User: The target is a DUF86 domain-containing protein: MNRDLDRIDHMLLSIEKILTITAVPYDEFMKSFEKQDAASLNFAILGEAAGRLSDEFRAGHPEIPWSSMIGMRNVLIHDYIKTDYRFIWEAAKKNLPSLKTELLKIRKSLS

The starting nanobody, numbered sequentially along its chain, is: QVQLVESGGGVVQAGGSLRLSCAASGSIPNIYLMAWYRQAPGNVRRLVAAIMVDFDPANYEDSVRGRFTISRDNAENTVSLQMNSLKPEDTAIYYCNVRKLGPNPSEDEDSWGQGTQVTVSS

Computed backbone of the complex, before any changes:
Amino acid sequence: MNRDLDRIDHMLLSIEKILTITAVPYDEFMKSFEKQDAASLNFAILGEAAGRLSDEFRAGHPEIPWSSMIGMRNVLIHDYIKTDYRFIWEAAKKNLPSLKTELLKIRKSLS
Amino acid sequence: QVQLVESGGGVVQAGGSLRLSCAASGSIPNIYLMAWYRQAPGNVRRLVAAIMVDFDPANYEDSVRGRFTISRDNAENTVSLQMNSLKPEDTAIYYCNVRKLGPNPSEDEDSWGQGTQVTVSS
Repeated sequence: MNRDLDRIDHMLLSIEKILTITAVPYDEFMKSFEKQDAASLNFAILGEAAGRLSDEFRAGHPEIPWSSMIGMRNVLIHDYIKTDYRFIWEAAKKNLPSLKTELLKIRKSLS
Repeated sequence: QVQLVESGGGVVQAGGSLRLSCAASGSIPNIYLMAWYRQAPGNVRRLVAAIMVDFDPANYEDSVRGRFTISRDNAENTVSLQMNSLKPEDTAIYYCNVRKLGPNPSEDEDSWGQGTQVTVSS
């Protein structure tokens, strides 16, 4: 089994969950601790999967913001940055659609 | 090592504005977070604003939201803090911070500037 392909599939699944969770009005997201926690967990899963890819794999795909994606997990696990739910919402809306597109291209190239 | 050079602090009257700037140099790869913290006398250092290098939204302490704007210039590895409508309670030493991703999560590195004094007189 290709471990890199497996990790790309985990990343895509987590992105789909975040996009689904944030497919509600902003005010509804900001009032729902359940949606907030679910989106945060899936961002952490996304960063974990990205971090488990090989250094060689990540170097081969510089179009992906690897350090920020992996670092997002570290930010979310520590409470050093006060509740980031606006941050999480905007990252989901502004950054994840293009990230999904690029990851789908990478996945196709591995098949 | 990341080296941080801060500028822009000073003394200003309430209602005034200041712009802080911080340029990062040295071992730049894998910086993922840039931030400003502040420490008032007798208090702990607290986050003011943070921005990720490749994600767009910024995070702000509630008391500065709408008055302060953090921005970054990735080509120059610079983070700035525009501080408007300053109040006496904004008086503090302001510190630039960057966080760099390590090989393992426990090996992430924080780098700190030496601090710049902001004093808001009423």

Reply: The structures and binding outcomes here are all predictions, with no affinity measurements behind them.

User: What does Y32F do in the binder's CDR1?

Reply: Predicted affinity is higher, so this becomes the parent, the design that further swaps build on. Phe32 keeps tyrosine's contacts with target Ser67 and Gly71 and adds Val75, suggesting that this patch suits a ring without the hydroxyl. Elsewhere, the binder gains hydrogen bonds to target Asn74 and Tyr80.

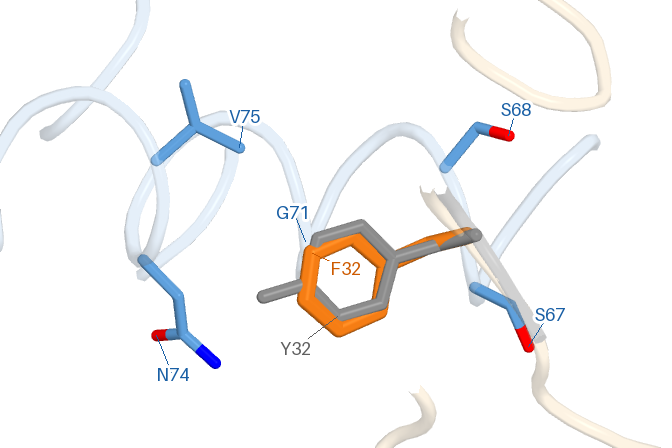
Y32F is shown near target Ser67, Gly71 and Val75, with the old side chain gray, the new one orange and target residues blue. These views use one predicted model apiece and draw its polar contacts as dashes; the text follows the consensus of the predictions, so the two can differ.

User: What about F55W+D56L+R99K?

Reply: Predicted affinity is lower, and the parent stays. Binder Trp55 reaches target Phe43, while Leu56 trades a backbone hydrogen bond to target Asn95 for contact with Met72 and Phe87. Binder Lys99 lacks arginine's hydrogen bond to target Tyr80. The added nonpolar contact may not repay the lost bonds.

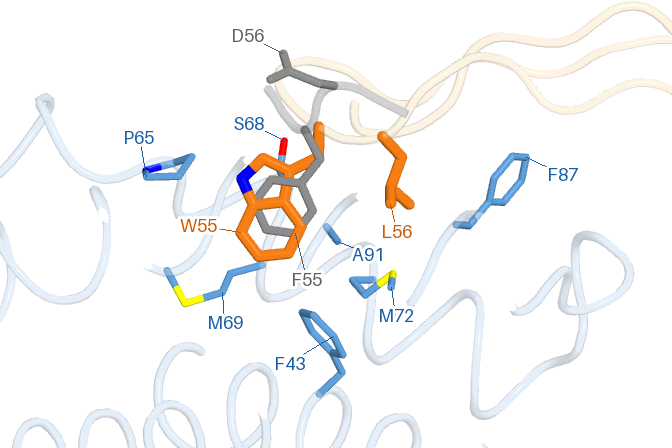
F55W and D56L appear with target Phe43, Met72 and Phe87.

User: How does F32M+L33I+S106D fare?

Reply: It has far lower predicted affinity. The binder cannot be placed reliably, so its new contacts are unknown. In the parent, Leu33 and Ser106 only graze the target, making loss of the Phe32 ring a plausible but unproven cause.

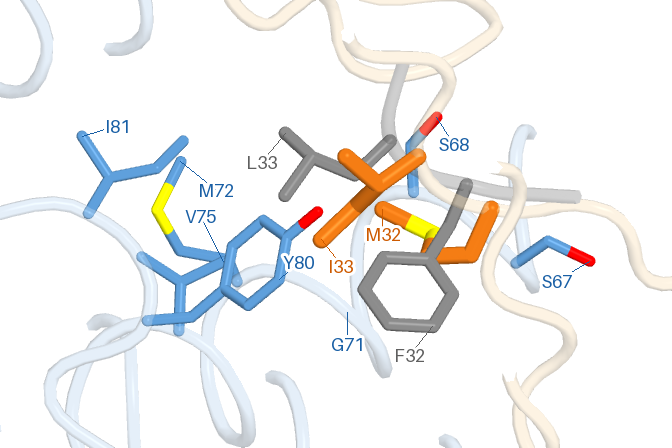
F32M and L33I are shown with target Gly71, Val75 and Tyr80.

User: And N30D+F32W+N59S?

Reply: This trial lowers predicted affinity. Binder Asp30 and Trp32 keep their predecessors' partners, and Ser59 leaves target Ile81 for Asp84 and Phe87. Other binder contacts disappear, including the Asp108 hydrogen bond to target Tyr80. The fit may have shifted, but no single swap can be blamed.

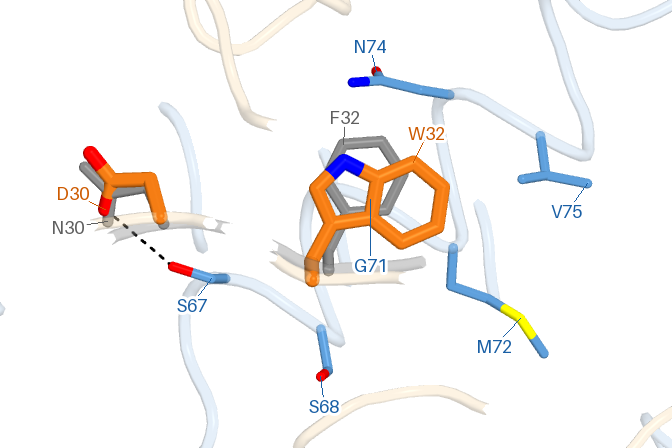
F32W and N30D appear with target Ser67, Gly71 and Val75.

User: What happens with D54E+P105L?

Reply: Predicted affinity is about the same, so neither swap is kept. The binder's longer Glu54 adds a side-chain hydrogen bond to target Ser68, and its Leu105 reaches target Gly51 and Ile70. These contacts do not explain the lack of gain.

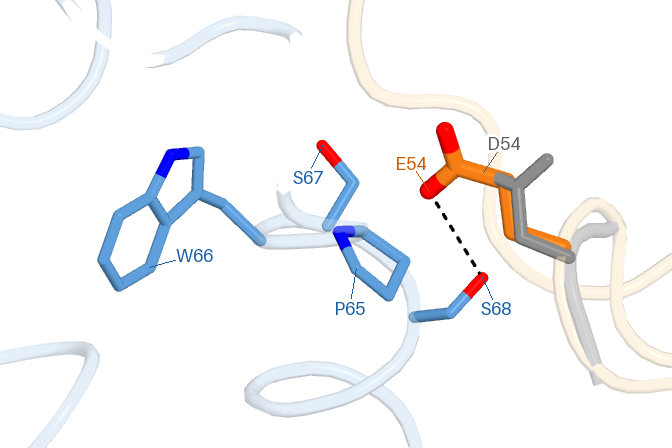
D54E is shown beside target Pro65, Ser67 and Ser68.

User: What does N30T do alone?

Reply: Predicted affinity is far lower, with no dependable model of the complex. Binder Asn30 hydrogen bonds to target Ser67, and the shorter, branched threonine may miss that partner or disturb CDR1.

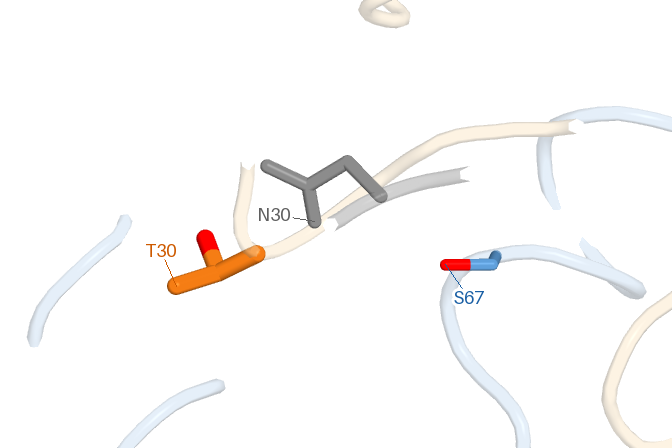
N30T appears next to target Ser67.

User: How about N59T+P105L?

Reply: Predicted affinity hardly moves, and the parent stands. Binder position 59 exchanges contact with target Ile81 for a hydrogen bond to Asp84. Binder Leu105 again meets target Gly51 and Ile70, and CDR3 gains backbone hydrogen bonds to target Arg73 and His78, without evident benefit.

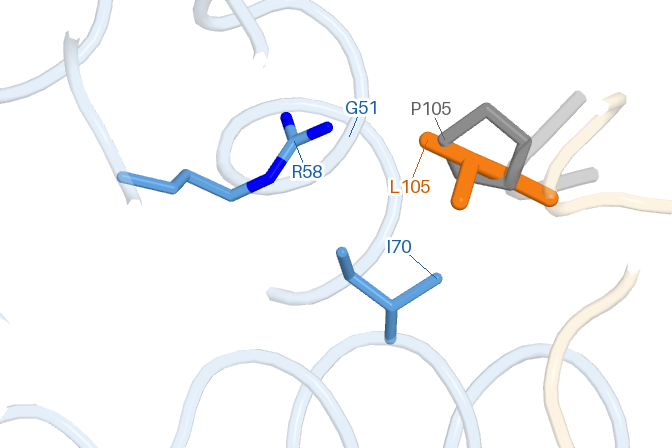
P105L is drawn with target Gly51, Arg58 and Ile70.

User: What comes of D54E+N59T+R99K?

Reply: Predicted affinity is higher, and all three join Y32F in the parent. Binder Glu54 adds hydrogen bonding to target Ser68. Binder Thr59 keeps target Ile81, touches Phe87 and hydrogen bonds to Asp84, a mixed patch that seems suited to threonine's methyl and hydroxyl. Binder Lys99 rests against target Tyr80 without arginine's hydrogen bond, and binder Phe32 and Leu33 now touch that ring too. The credit belongs to the combination.

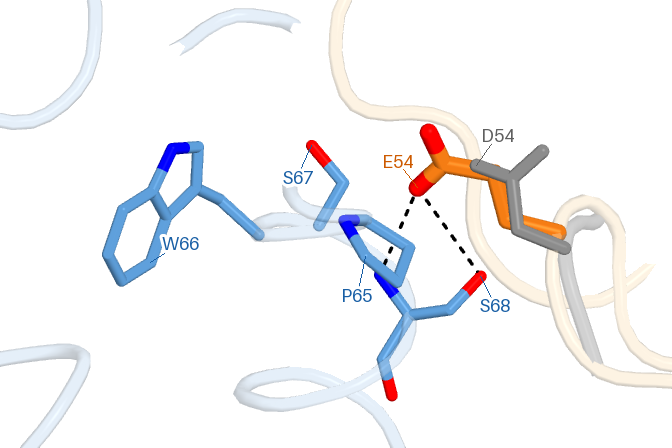
D54E appears with target Pro65, Trp66, Ser67 and Ser68.

User: And P57F+K99D?

Reply: Far lower predicted affinity results, and the binder's placement is uncertain. Phenylalanine may be too large where binder Pro57 meets target Phe87 and Ala91, or aspartate may poorly replace lysine's long chain against target Tyr80.

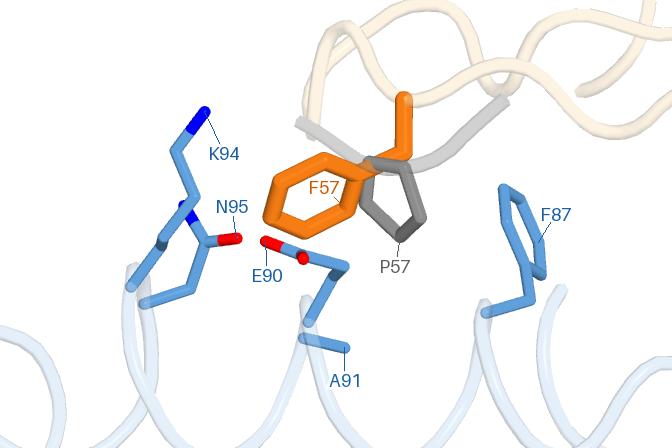
P57F is shown with target Phe87, Glu90 and Ala91.

User: What about N30Y+P57I+K99I?

Reply: Predicted affinity is far lower. Binder Tyr30 only brushes target Ser67, losing the hydrogen bond, whereas both isoleucines retain the old partners. Binder Leu33 also loses target Val75 and Tyr80. Given N30T, position 30 is a reasonable suspect.

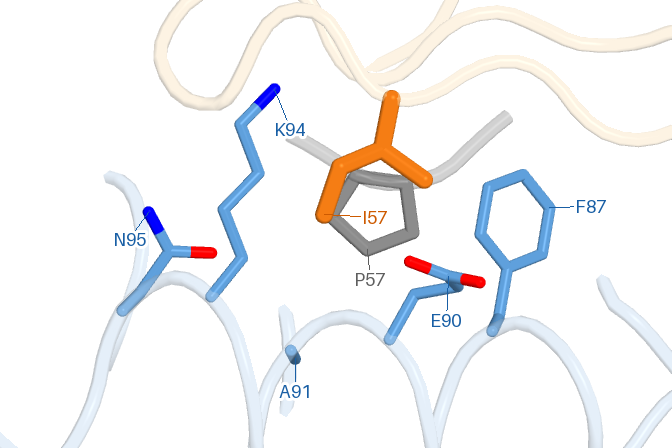
P57I appears beside target Phe87, Glu90 and Ala91.

User: How does M52Q+T59L turn out?

Reply: The pair gives much lower predicted affinity and no trustworthy bound structure. Glutamine brings a polar amide where binder Met52 meets target Met72 and Phe87, while leucine removes the hydroxyl that bonds to target Asp84. Either could matter.

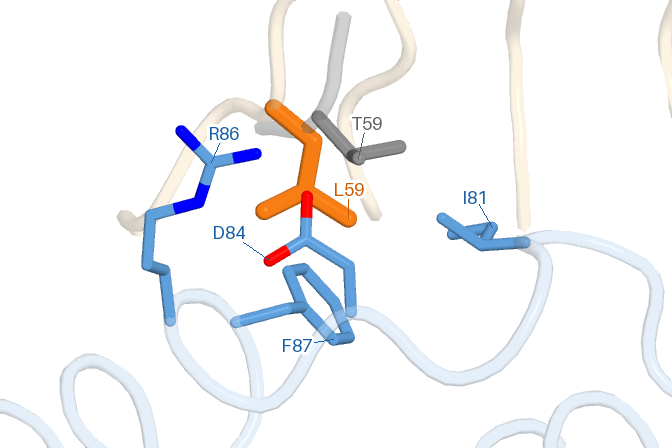
T59L is drawn with target Ile81, Asp84 and Phe87.

User: What does A58G+S106W do?

Reply: Predicted affinity is far lower. Binder Trp106 spreads across target Glu48, Gly51, Ile70 and Arg73, but the binder's Leu33 loses target Val75 and Tyr80, and its Phe55 loses target Pro65. The bulky ring may displace the binder, or glycine, which scarcely meets the target, may loosen CDR2.

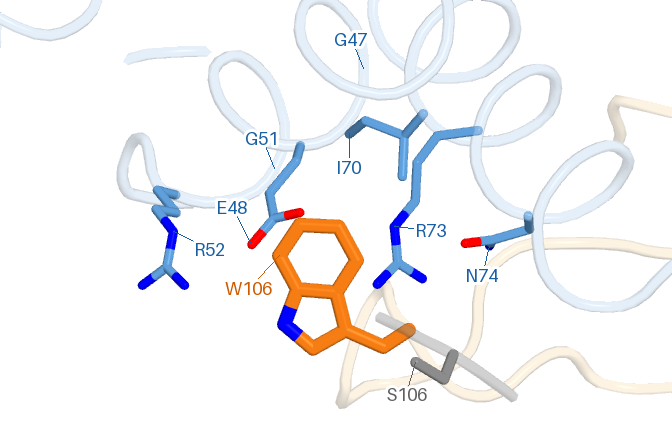
S106W appears among target Glu48, Gly51, Ile70 and Arg73.

User: And P57A+S106I?

Reply: Predicted affinity is essentially unchanged, so the parent stays. Binder Ala57 touches target Phe87 and Ala91 as proline does. Binder Ile106 preserves the backbone hydrogen bond to target His78, which needs no serine hydroxyl.

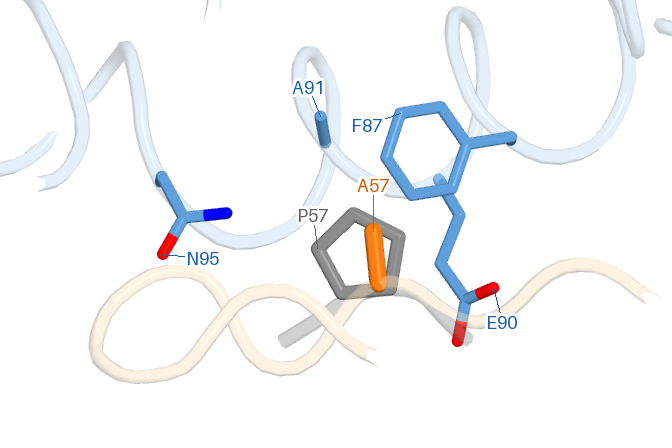
P57A is shown near target Phe87 and Ala91.

User: What happens with P57T+P105L?

Reply: This trial has higher predicted affinity, and both swaps enter the parent. Binder Thr57 adds target Glu90 to Phe87 and Ala91. Binder Leu105 lays its nonpolar side chain against target Gly51 and Ile70, keeping the backbone bond to Asn74. The earlier neutral P105L pairs hint that Thr57 or the changed parent matters, but neither swap is isolated.

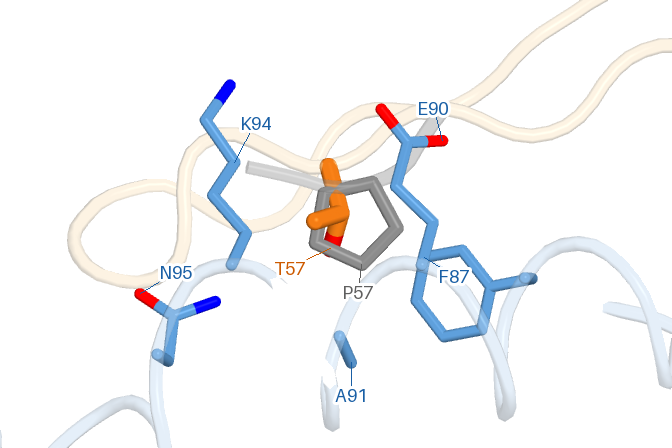
P57T appears with target Phe87, Glu90 and Ala91.

User: How about D56Y?

Reply: Predicted affinity stays about level, and the swap is not kept. Binder Asp56 makes a salt bridge and a backbone hydrogen bond with target Lys94, which tyrosine merely skims. Those bonds apparently contribute little overall.

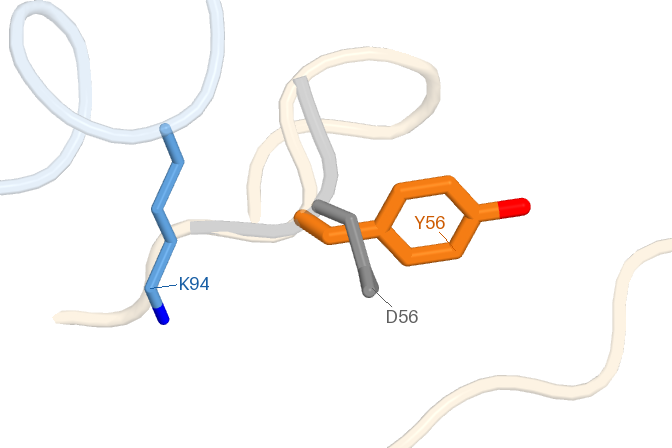
D56Y is drawn beside target Lys94.

User: What does T59P do?

Reply: It lowers predicted affinity. Binder Pro59 still touches target Ile81, Asp84 and Phe87 but loses the hydrogen bond to Asp84. That suggests the bond is useful, although proline may also strain the backbone.

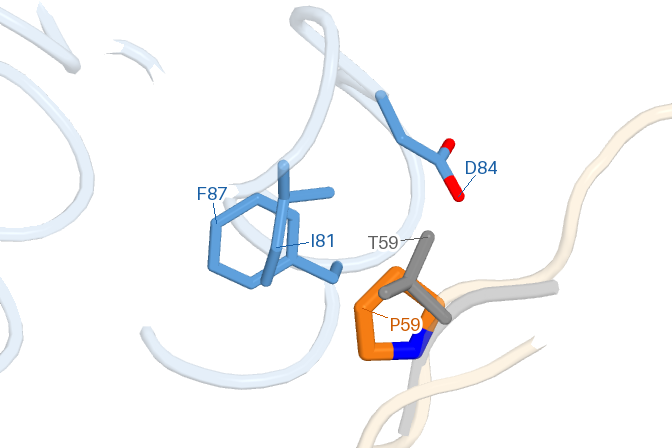
T59P is shown with target Ile81, Asp84 and Phe87.

User: And T57P+T59N+D108T?

Reply: Predicted affinity is far lower. Binder Pro57 keeps threonine's partners, but the binder's Asn59 loses target Phe87, and its Thr108 fits less closely against target Asn74, though both still hydrogen bond. Binder Phe32 also loses target Ser67 and Val75, so a looser overall fit may be responsible.

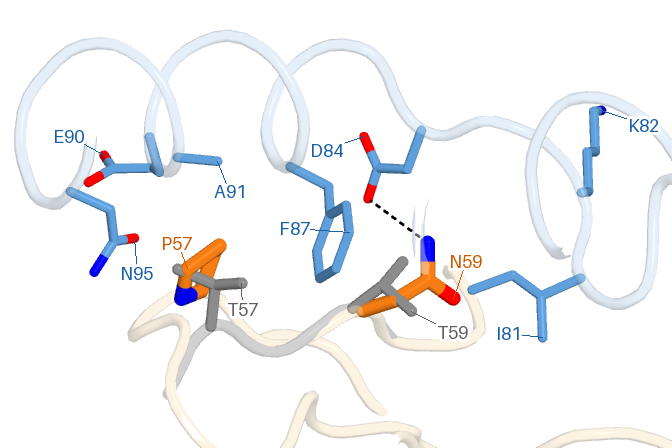
T57P and T59N appear with target Ile81, Asp84, Phe87 and Ala91.

User: What about F32L alone?

Reply: Much lower predicted affinity follows. Binder Phe32 spans target Ser67, Gly71, Val75 and Tyr80, while leucine retains only Gly71. Being hydrophobic seems insufficient here without a broad, flat ring.

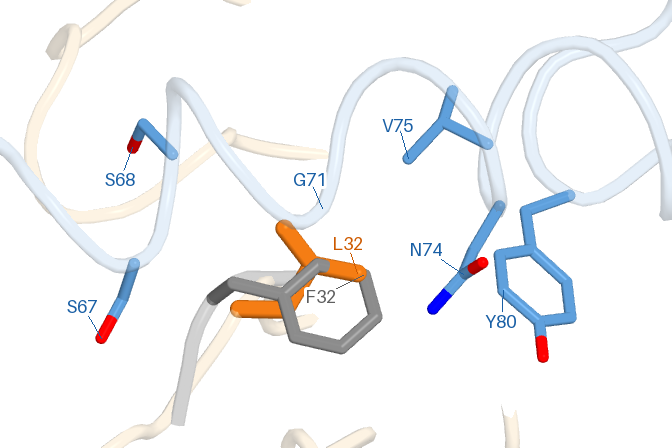
F32L is shown among target Ser67, Gly71, Val75 and Tyr80.

User: How does F32L+A58I+T59Y fare?

Reply: Predicted affinity is again far lower than the parent's. Binder Leu32 keeps only target Gly71, the binder's Ile58 makes little contact, and its Tyr59 loses the hydrogen bond to target Asp84. F32L alone could account for a large drop.

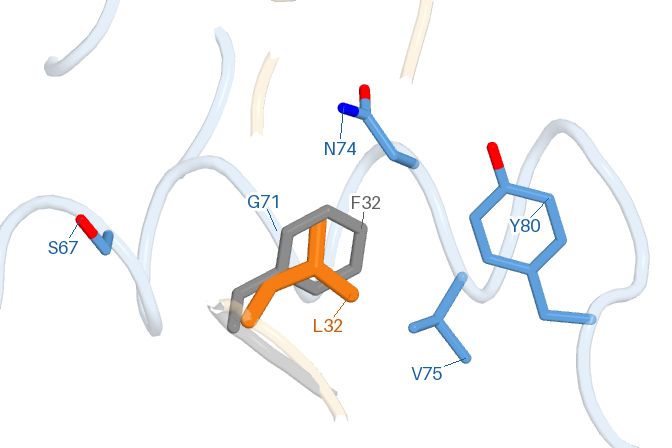
F32L appears with target Gly71, Val75 and Tyr80.

User: Which design is best overall?

Reply: The parent carrying Y32F+D54E+P57T+N59T+R99K+P105L has far higher predicted affinity than the start, with a confidently modelled interface: QVQLVESGGGVVQAGGSLRLSCAASGSIPNIFLMAWYRQAPGNVRRLVAAIMVEFDTATYEDSVRGRFTISRDNAENTVSLQMNSLKPEDTAIYYCNVKKLGPNLSEDEDSWGQGTQVTVSS

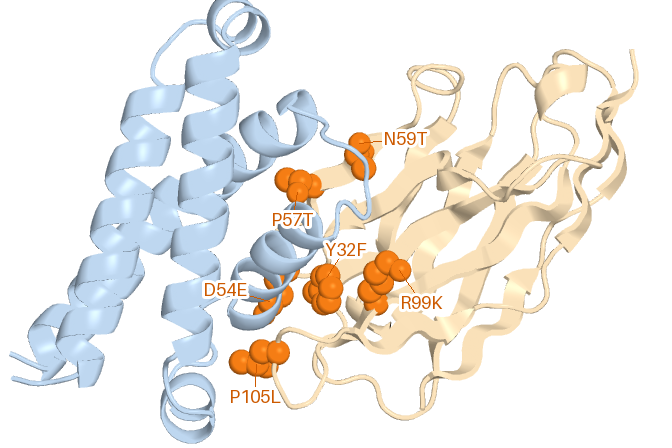
The whole final complex shows the target in pale blue and the binder in pale orange, with side chains that differ from the start as orange spheres.

User: What does this target want from a binder?

Reply: From single swaps, the predictions favor binder Phe32 against target Gly71, Val75 and Tyr80, binder Asn30 bonding to target Ser67, and binder Thr59 bonding to target Asp84 beside Ile81 and Phe87.

Combined swaps give less direct support to the binder's long, polar Glu54 at target Ser68, its small Thr57 at target Ala91, its Lys99 along target Tyr80 and its nonpolar Leu105 at target Ile70. The best model also retains the binder's hydrophobic Met52 and Phe55 around target Met72, and its Asp108 bonding to target Asn74 and Tyr80.

The predictions argue against leucine at binder position 32, threonine at 30 and proline at 59, and more tentatively against large rings at 57 or 106. Extra contacts alone do not ensure higher predicted affinity, especially when existing ones are lost.